# Nanobody design against a DUF1687 domain protein

The target is a DUF1687 domain protein from Eurotiales.

Target sequence: MVFRFPKSLDPITLFHSPALASSKRAHTILRQAAAVASETATEDQASDHLEHAKRQRGEFQLEVTTAPPTPDQLRNILDYVGGGVKPSDLVQGAKDAKDALELFKKDEGKFVRPVTVDWTHGKAVVGDNESEILKMVHQLDVD

Starting nanobody, numbered sequentially along the chain: DVQLQASGGGSVQAGGSLRLSCVASQNTLGDFALGWYRQVPGSQRERVALILVTRLEYAGSVEGRFTISRDNAKNSIYLQMNNLKPEDSAVYYCRALLDNSYWGQGTQVTVSS

In silico complex, binder last:
């Protein structure tokens, strides 16, 4: 018997800390965005093919974890965040990306949360800025 | 489990105003995305307005005329509808959406020419 699977959703990971107000806020933003995106992807089944594809790409799979990233994941996150985010914003005390990886390997507790990652498009947001998170998950058209 | 009760519908002439209210059960509305939707018979429900964590969203057809708001102390959300048009005639539903979706019972709005 041959199974046909539905289209896989883009994975978005929130590295969460339930003890932090900023991380709880980011979690709520993402849960709401996922719920809204899922509704939109379903509503317009009869629209033309281009609009359907656009709506499908707006839907995402939210993974929420309290586990630390792997060293390879952290390396990718450091590459994703771009020049506006310093290595010390991701790993406490880090002077540069190499130092961030070494400090993290010695003490995973130095990894700063919340961090939201789009693995498919290579994007990451540090903190709980709603506009930045919504831009990443394509729920905000402006700025 | 959240139960929602919508009210405030009625009949009004074009250009008039109505205010819809939606009261939630004892549980807080805290983290829910909260919204108003409307439905004309034979059509799908259309999202009219939505409250998210810090932002509001409106359907283009109602922007500038409708205002969604919430009152956490009263566990309620509202839709202020100004400059009503016959095209706004519909059954209006409030909704709380997060992992699950909860709907209020509809309240009829009728706008005559």
């Amino acid at each position: 018997m041959v199974f046909r699977f539905p289209k896989s959703l883009d994975p978005i990971t929130l590295f969460h800390s339930p003890a932090l107000a900023s991380s709880k806020r980011a979690h709520t933003i993402l849960r709401q965005a996922a719920a809204v995106a899922s509704e939109t992807a379903t509503e317009d089944q009869a629209s033309d093919h281009l609009e359907h594809a656009k709506r499908q790409r707006g839907e995402f799979q939210l993974e929420v974890t309290t586990a630390p990233p792997t060293p390879d994941q952290l390396r990718n996150i450091l590459d994703y965040v771009g020049g506006g985010v310093k290595p010390s914003d991701l790993v406490q005390g880090a002077k540069d990306a190499k130092d961030a990886l070494e400090l993290f390997k010695k003490d995973e507790g130095k990894f700063v949360r919340p961090v939201t990652v789009d693995w498919t498009h290579g994007k990451a947001v540090v903190g709980d800025n709603e506009s930045e998170i919504l831009k990443m998950v394509h729920q905000l058209d402006v700025d | 489990d959240v139960q929602l009760q919508a009210s405030g519908g009625g009949s009004v002439q074009a250009g008039g105003s109505l205010r819809l209210s939606c009261v939630a059960s004892q549980n807080t509305l805290g983290d829910f995305a909260l919204g108003w939707y409307r439905q004309v018979p034979g059509s799908q429900r259309e999202r009219v307005a939505l409250i998210l964590v810090t932002r509001l969203e409106y359907a283009g057809s109602v922007e500038g005329r409708f205002t969604i708001s919430r009152d956490n102390a009263k566990n309620s959300i509202y839709l202020q509808m100004n400059n009503l048009k016959p095209e706004d005639s519909a059954v209006y539903y409030c909704r709380a959406l997060l992992d699950n979706s909860y709907w209020g019972q509809g309240t009829q709005v009728t706008v005559s020419s």

Every structure and binding outcome here comes from computation, and none has been measured.

## The binder's loops along the target's Q32 helix

Problem 1. The starting design is the current lead. F32L changes a CDR1 residue whose backbone hydrogen-bonds to target Q32. Claim: the variant and the current lead are predicted to bind about equally. True or false?

Solution. True, so the lead stays. Leucine keeps the hydrogen bond, which does not involve the side chain, suggesting that the aromatic ring is dispensable. Binder V53 and R55 gain backbone bonds to target E130, and R55 reaches target L134, with no evident benefit.

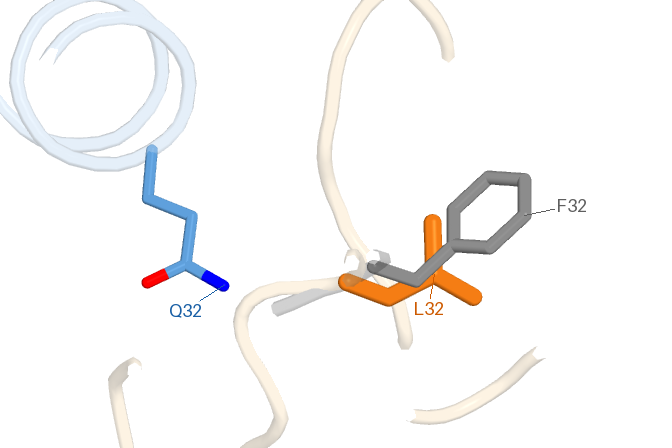
F32L beside target Q32, with the old side chain gray, the new one orange and target residues blue. Each close-up shows one of several predicted models, with close polar atoms joined by dashes; the text goes by what most predictions agree on, which may be fewer bonds.

Problem 2. Binder L50 in CDR2 grazes target V36, while L98 in CDR3 rests against target R31 and Q32. Were the binder to carry L50I and L98M, how would it fare in the prediction against the current lead?

Solution. Likely worse, and both changes are dropped. Each new residue touches what its predecessor did, so the contacts do not explain the decline, and neither change can be singled out.

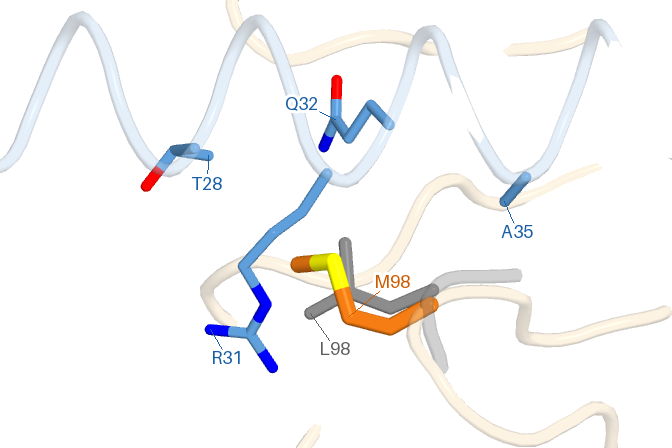
L98M with target T28, R31, Q32 and A35.

Problem 3. Binder A33 in CDR1 lies against target Q32. V53 in CDR2 touches target T28 and I29 and bonds to Q32 through its backbone, and D99 in CDR3 forms a salt bridge with target R31. Do A33V, V53R and D99W together leave predicted binding unchanged?

Solution. No, predicted binding falls sharply, and the lead stays. The variant cannot be placed reliably on the target. Larger side chains at 33 and 53 may crowd the helix, and tryptophan cannot supply aspartate's negative charge, but the trial does not separate these effects.

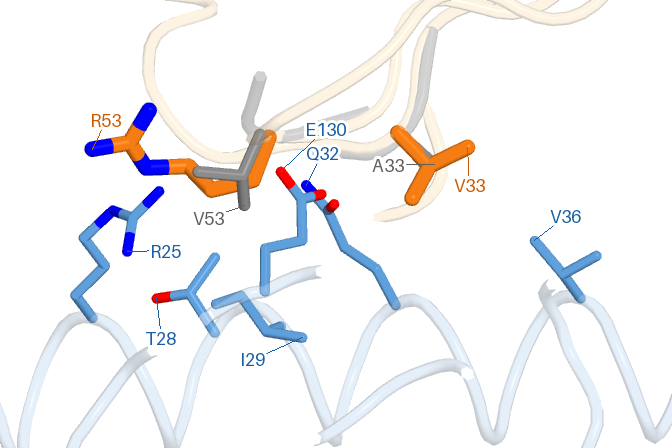
V53R and A33V laid onto the earlier design's pose, near target T28, I29, Q32 and V36.

Problem 4. Binder R95 in CDR3 makes a salt bridge with target E39. Predict the effect of R95Y on complex formation.

Solution. Complex formation is predicted to be strongly disfavoured, and the change is discarded. No dependable pose emerges. Target E39 also pairs with framework R47 and hydrogen-bonds to framework Y37. Putting a neutral ring in place of a flexible, positive side chain probably disrupts this polar cluster.

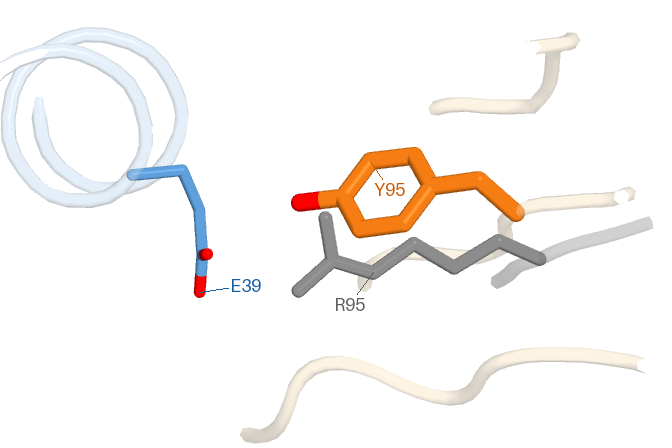
R95Y with target E39.

Problem 5. Binder F32 and V53 both hold target Q32 through their backbones, and V53 also touches target T28 and I29. Pick the word for predicted binding with F32V and V53I: stronger or weaker?

Solution. Weaker, by a wide margin, so the lead stays. The model finds no convincing arrangement for the pair. Isoleucine may be too large at 53, or valine, which branches next to the backbone, may distort CDR1 where leucine does not. Either change could be responsible.

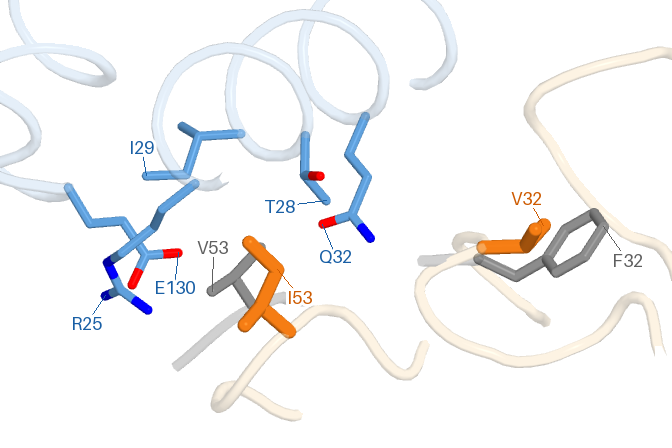
V53I and F32V near target T28, I29, Q32 and E130.

Problem 6. Binder D31 in CDR1 touches target T28 and, like F32, makes a backbone bond to target Q32. Binder L98 lies against target R31 and Q32. Claim: a variant with D31N, F32M and L98I is predicted to bind about as well as the current lead. True or false?

Solution. True, and the lead is retained. Both CDR1 residues keep their contacts, while I98 touches only target R31. CDR2 gives up some packing on target T28 and Q32 but gains contacts with target E130 and L134. The charge at binder position 31 appears unnecessary, as suits a bond made by the backbone.

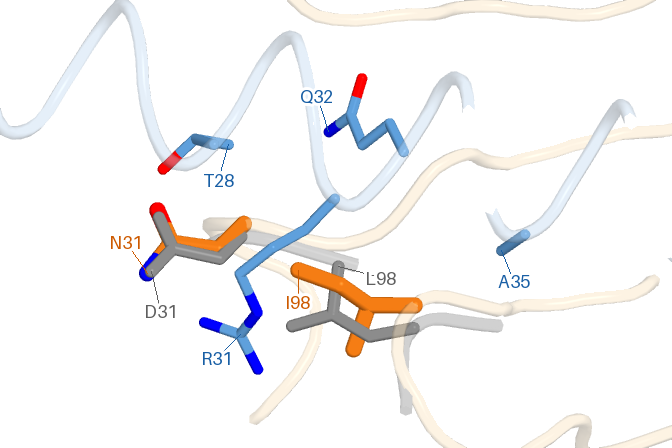
D31N and L98I with target T28, R31, Q32 and A35.

## CDR2 near target E130, and the CDR3 loop

Problem 7. Binder R55 in CDR2 leans on target E130, and L97 in CDR3 on target A35. With R55Y and L97G, how would the binder be expected to fare against the current lead?

Solution. Likely far worse, so the pair is set aside. Y55 makes a backbone bond to target E130 and packs against target L134, but G97 has no lasting contact, and binder D31 and V53 lose touch with target T28. Removing leucine's hydrophobic side chain and loosening CDR3 is a plausible cause, though it is not tested alone.

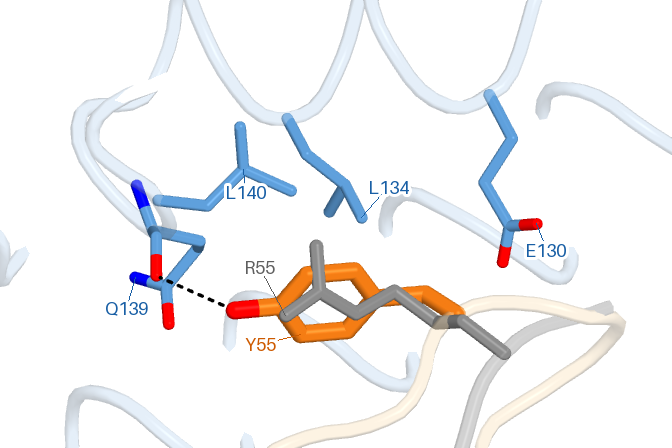
R55Y with target E130, L134, Q139 and L140.

Problem 8. Binder N100 in CDR3 has no persistent contact with the target. Does N100R leave predicted binding unchanged?

Solution. No, predicted binding goes up, and this variant becomes the current lead. R100 makes no steady contact either. Binder V53 and R55 gain backbone bonds to target E130, and R55 meets target L134, but the same contacts appear in trial 1 without benefit. They therefore do not explain the gain, which may be an indirect effect on the loop or on overall charge.

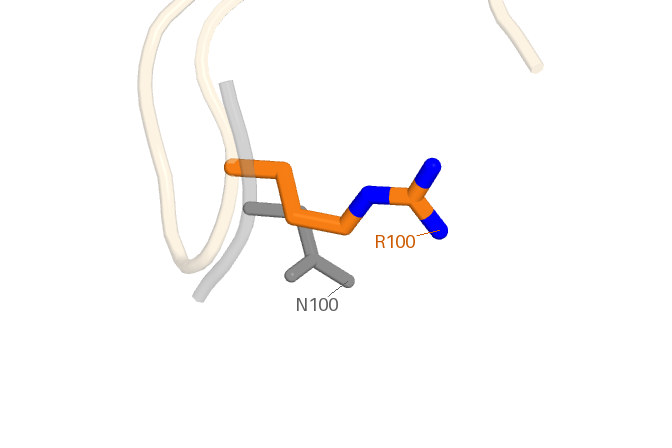
N100R, with no target residue close enough to be drawn.

Problem 9. In CDR1, binder D31 touches target T28 and bonds through its backbone to target Q32, against which binder A33 also sits. Predict how D31A and A33H together affect complex formation.

Solution. It is predicted to be heavily disfavoured, and the lead stays. The binder has no trustworthy pose. Alanine at 31 could in principle still make a backbone bond, so suspicion falls more on fitting a histidine ring into the space of a methyl group at 33. The trial does not isolate either change.

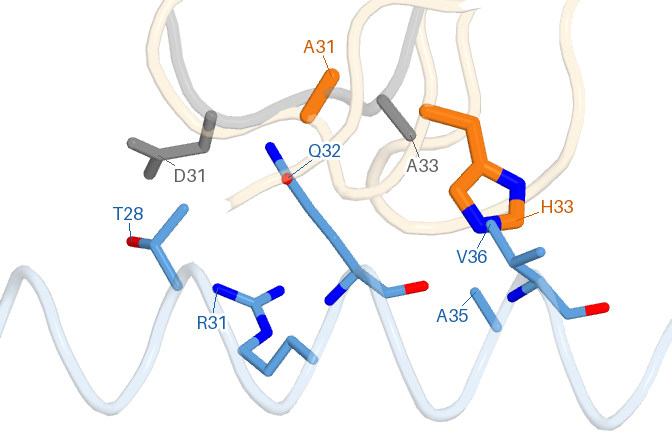
A33H and D31A laid onto the earlier design's pose, near target T28, R31, Q32, A35 and V36.

Problem 10. Binder R55 now has a backbone bond to target E130 and touches target L134. Binder R95 packs and forms a salt bridge with target E39, and L98 lies against target R31 and Q32. With R55Y, R95K and L98G, is predicted binding stronger or weaker?

Solution. Stronger, and all three changes join N100R in the current lead. Y55 keeps the backbone bond and packs against both E130 and L134, K95 preserves the salt bridge, and G98 only brushes target A35. The pose shifts: binder G30 takes over from D31 in bonding to target Q32, while D31 leaves target T28 and L97 leaves A35.

Lysine supplies the charge that tyrosine lacks in trial 4, and glycine may give the binder room to resettle, but no single change can take the credit. The presence of R55Y here does strengthen the suspicion against L97G in trial 7.

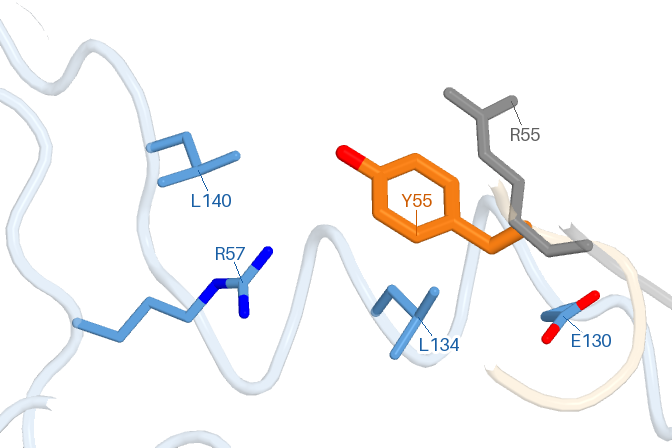
R55Y with target R57, E130, L134 and L140.

## Around target Q32 and V36

Problem 11. Binder F32 makes its backbone bond to target Q32, and G98 skims target A35. Claim: with F32D and G98P, predicted binding about matches that of the current lead. True or false?

Solution. False; the variant is predicted to bind worse and is not kept. P98 packs against A35, but D32 scarcely reaches Q32. The bond from binder G30 passes back to D31, and binder D99 loses its salt bridge with target R31. Rigid proline may pull CDR3 out of position, or CDR1 may need a sizeable hydrophobic residue at 32 to hold its shape.

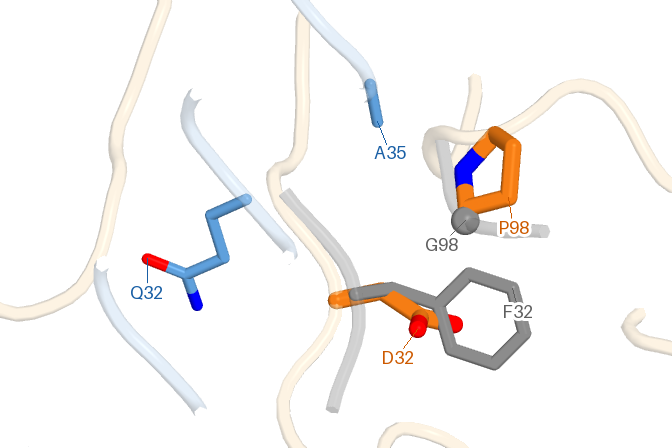
F32D and G98P with target Q32 and A35.

Problem 12. Binder G30 in CDR1 hydrogen-bonds to target Q32 through its backbone. Were the binder to carry G30A, how would its predicted binding compare with the current lead's?

Solution. Likely on par, so glycine stays. Alanine makes the same bond, and its methyl group seems neither to help nor to obstruct.

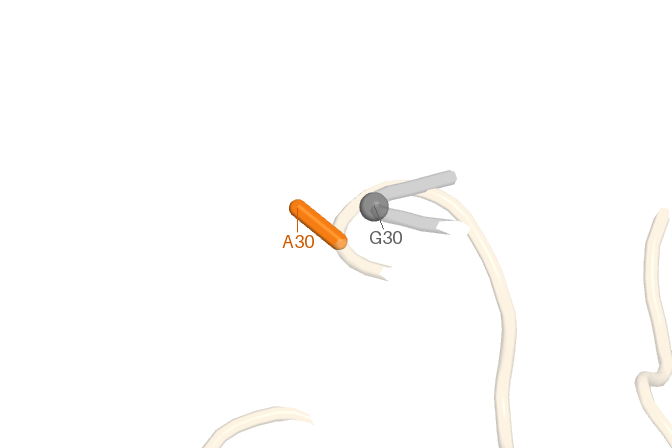
G30A, with no target residue near enough to be shown.

Problem 13. Binder F32 bonds to target Q32, binder A33 sits against that same residue, and binder L50 now packs against target V36. Do F32L, A33L and L50P leave predicted binding unchanged?

Solution. No, predicted binding drops steeply, and none is kept. No reliable complex is obtained. F32L is harmless in the starting design, which points toward the other changes: leucine may overfill position 33, and proline may disturb the strand leading into CDR2.

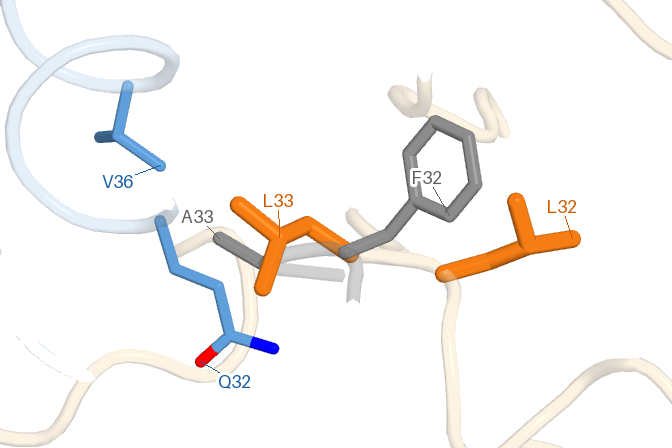
A33L and F32L near target Q32 and V36.

Problem 14. Binder A33 presents its methyl group to target Q32. Predict the effect of A33L alone on complex formation.

Solution. Complex formation is predicted to be strongly disfavoured, and alanine stays. The pose is again unresolved, so this change alone is enough to account for trial 13. Every variant with valine, histidine or leucine here fares far worse, suggesting very little room against the target helix.

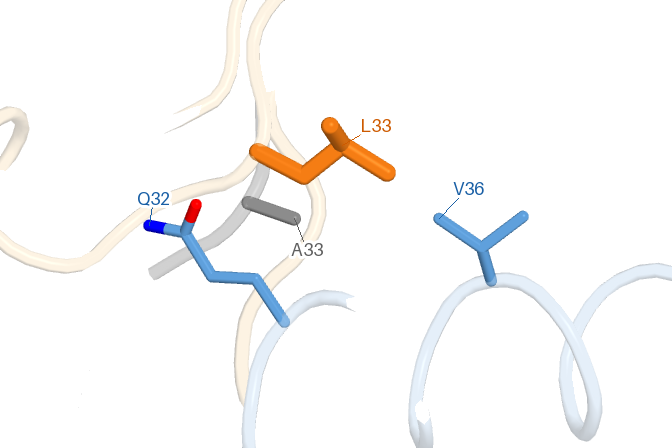
A33L near target Q32 and V36.

Problem 15. In CDR2, binder L52 touches target Q32 and L134, while L56 has no lasting target contact. Pick the word for predicted binding with L52Y and L56T: stronger or weaker?

Solution. Stronger, and both changes enter the current lead. Y52 keeps leucine's contacts, adds target A33 and V36, and hydrogen-bonds to target H138. Its ring appears to fill the space between two target helices, with the hydroxyl reaching a polar partner. T56 still makes no steady contact, so L52Y is the likelier source of the gain, though it is not tested alone.

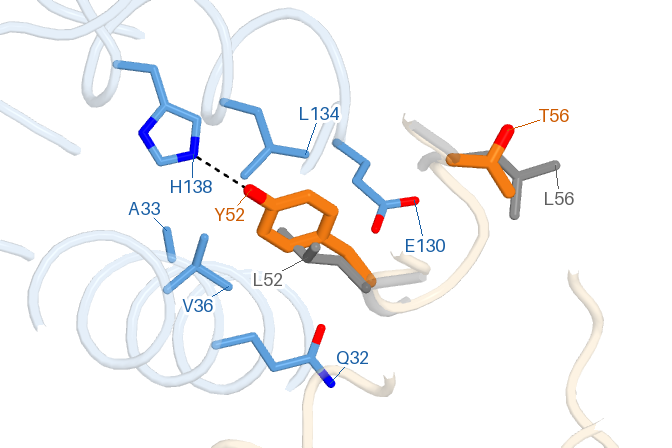
L52Y and L56T with target Q32, A33, V36, E130, L134 and H138.

## What the predictions favor

The best design overall comes from trial 15 and carries L52Y, R55Y, L56T, R95K, L98G and N100R. It is predicted to bind far better than the starting nanobody, with a confidently modelled interface.

Final sequence: DVQLQASGGGSVQAGGSLRLSCVASQNTLGDFALGWYRQVPGSQRERVALIYVTYTEYAGSVEGRFTISRDNAKNSIYLQMNNLKPEDSAVYYCKALGDRSYWGQGTQVTVSS

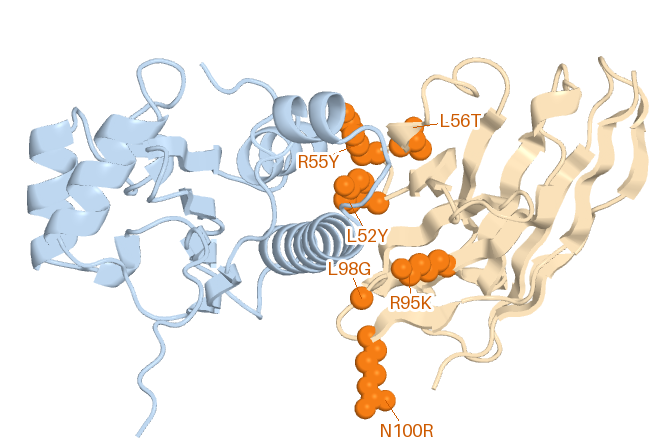
The whole final complex, with the target pale blue, the binder pale orange and side chains that differ from the start as orange spheres.

The predictions favor a binder that sits close to target Q32, holding it through the backbones of positions 30, 32 and 53. That fit calls for a small residue, alanine, at binder position 33. Phenylalanine, leucine and methionine all appear acceptable at 32, and valine remains the safest choice at 53.

Target E39 favors positive partners, R47 and lysine or arginine at 95, alongside the hydrogen bond from Y37. Target R31 pairs with the binder's negative D99. Binder L50 and L97 provide hydrophobic cover for target V36.

Across CDR2, the favored design uses tyrosine at 52 to span target V36, L134 and H138, and tyrosine at 55 to pack against target E130, S131 and L134. Binder positions 53 to 55 also hydrogen-bond to E130. Arginine at 100 helps in the predictions without a steady contact.

The clearest things to avoid are bulk at binder position 33 and loss of the positive charge at 95. Tested only in combination, and so less certain, are the warnings against valine or aspartate at 32, proline at 50 or 98, larger residues at 53, glycine at 97 and tryptophan at 99.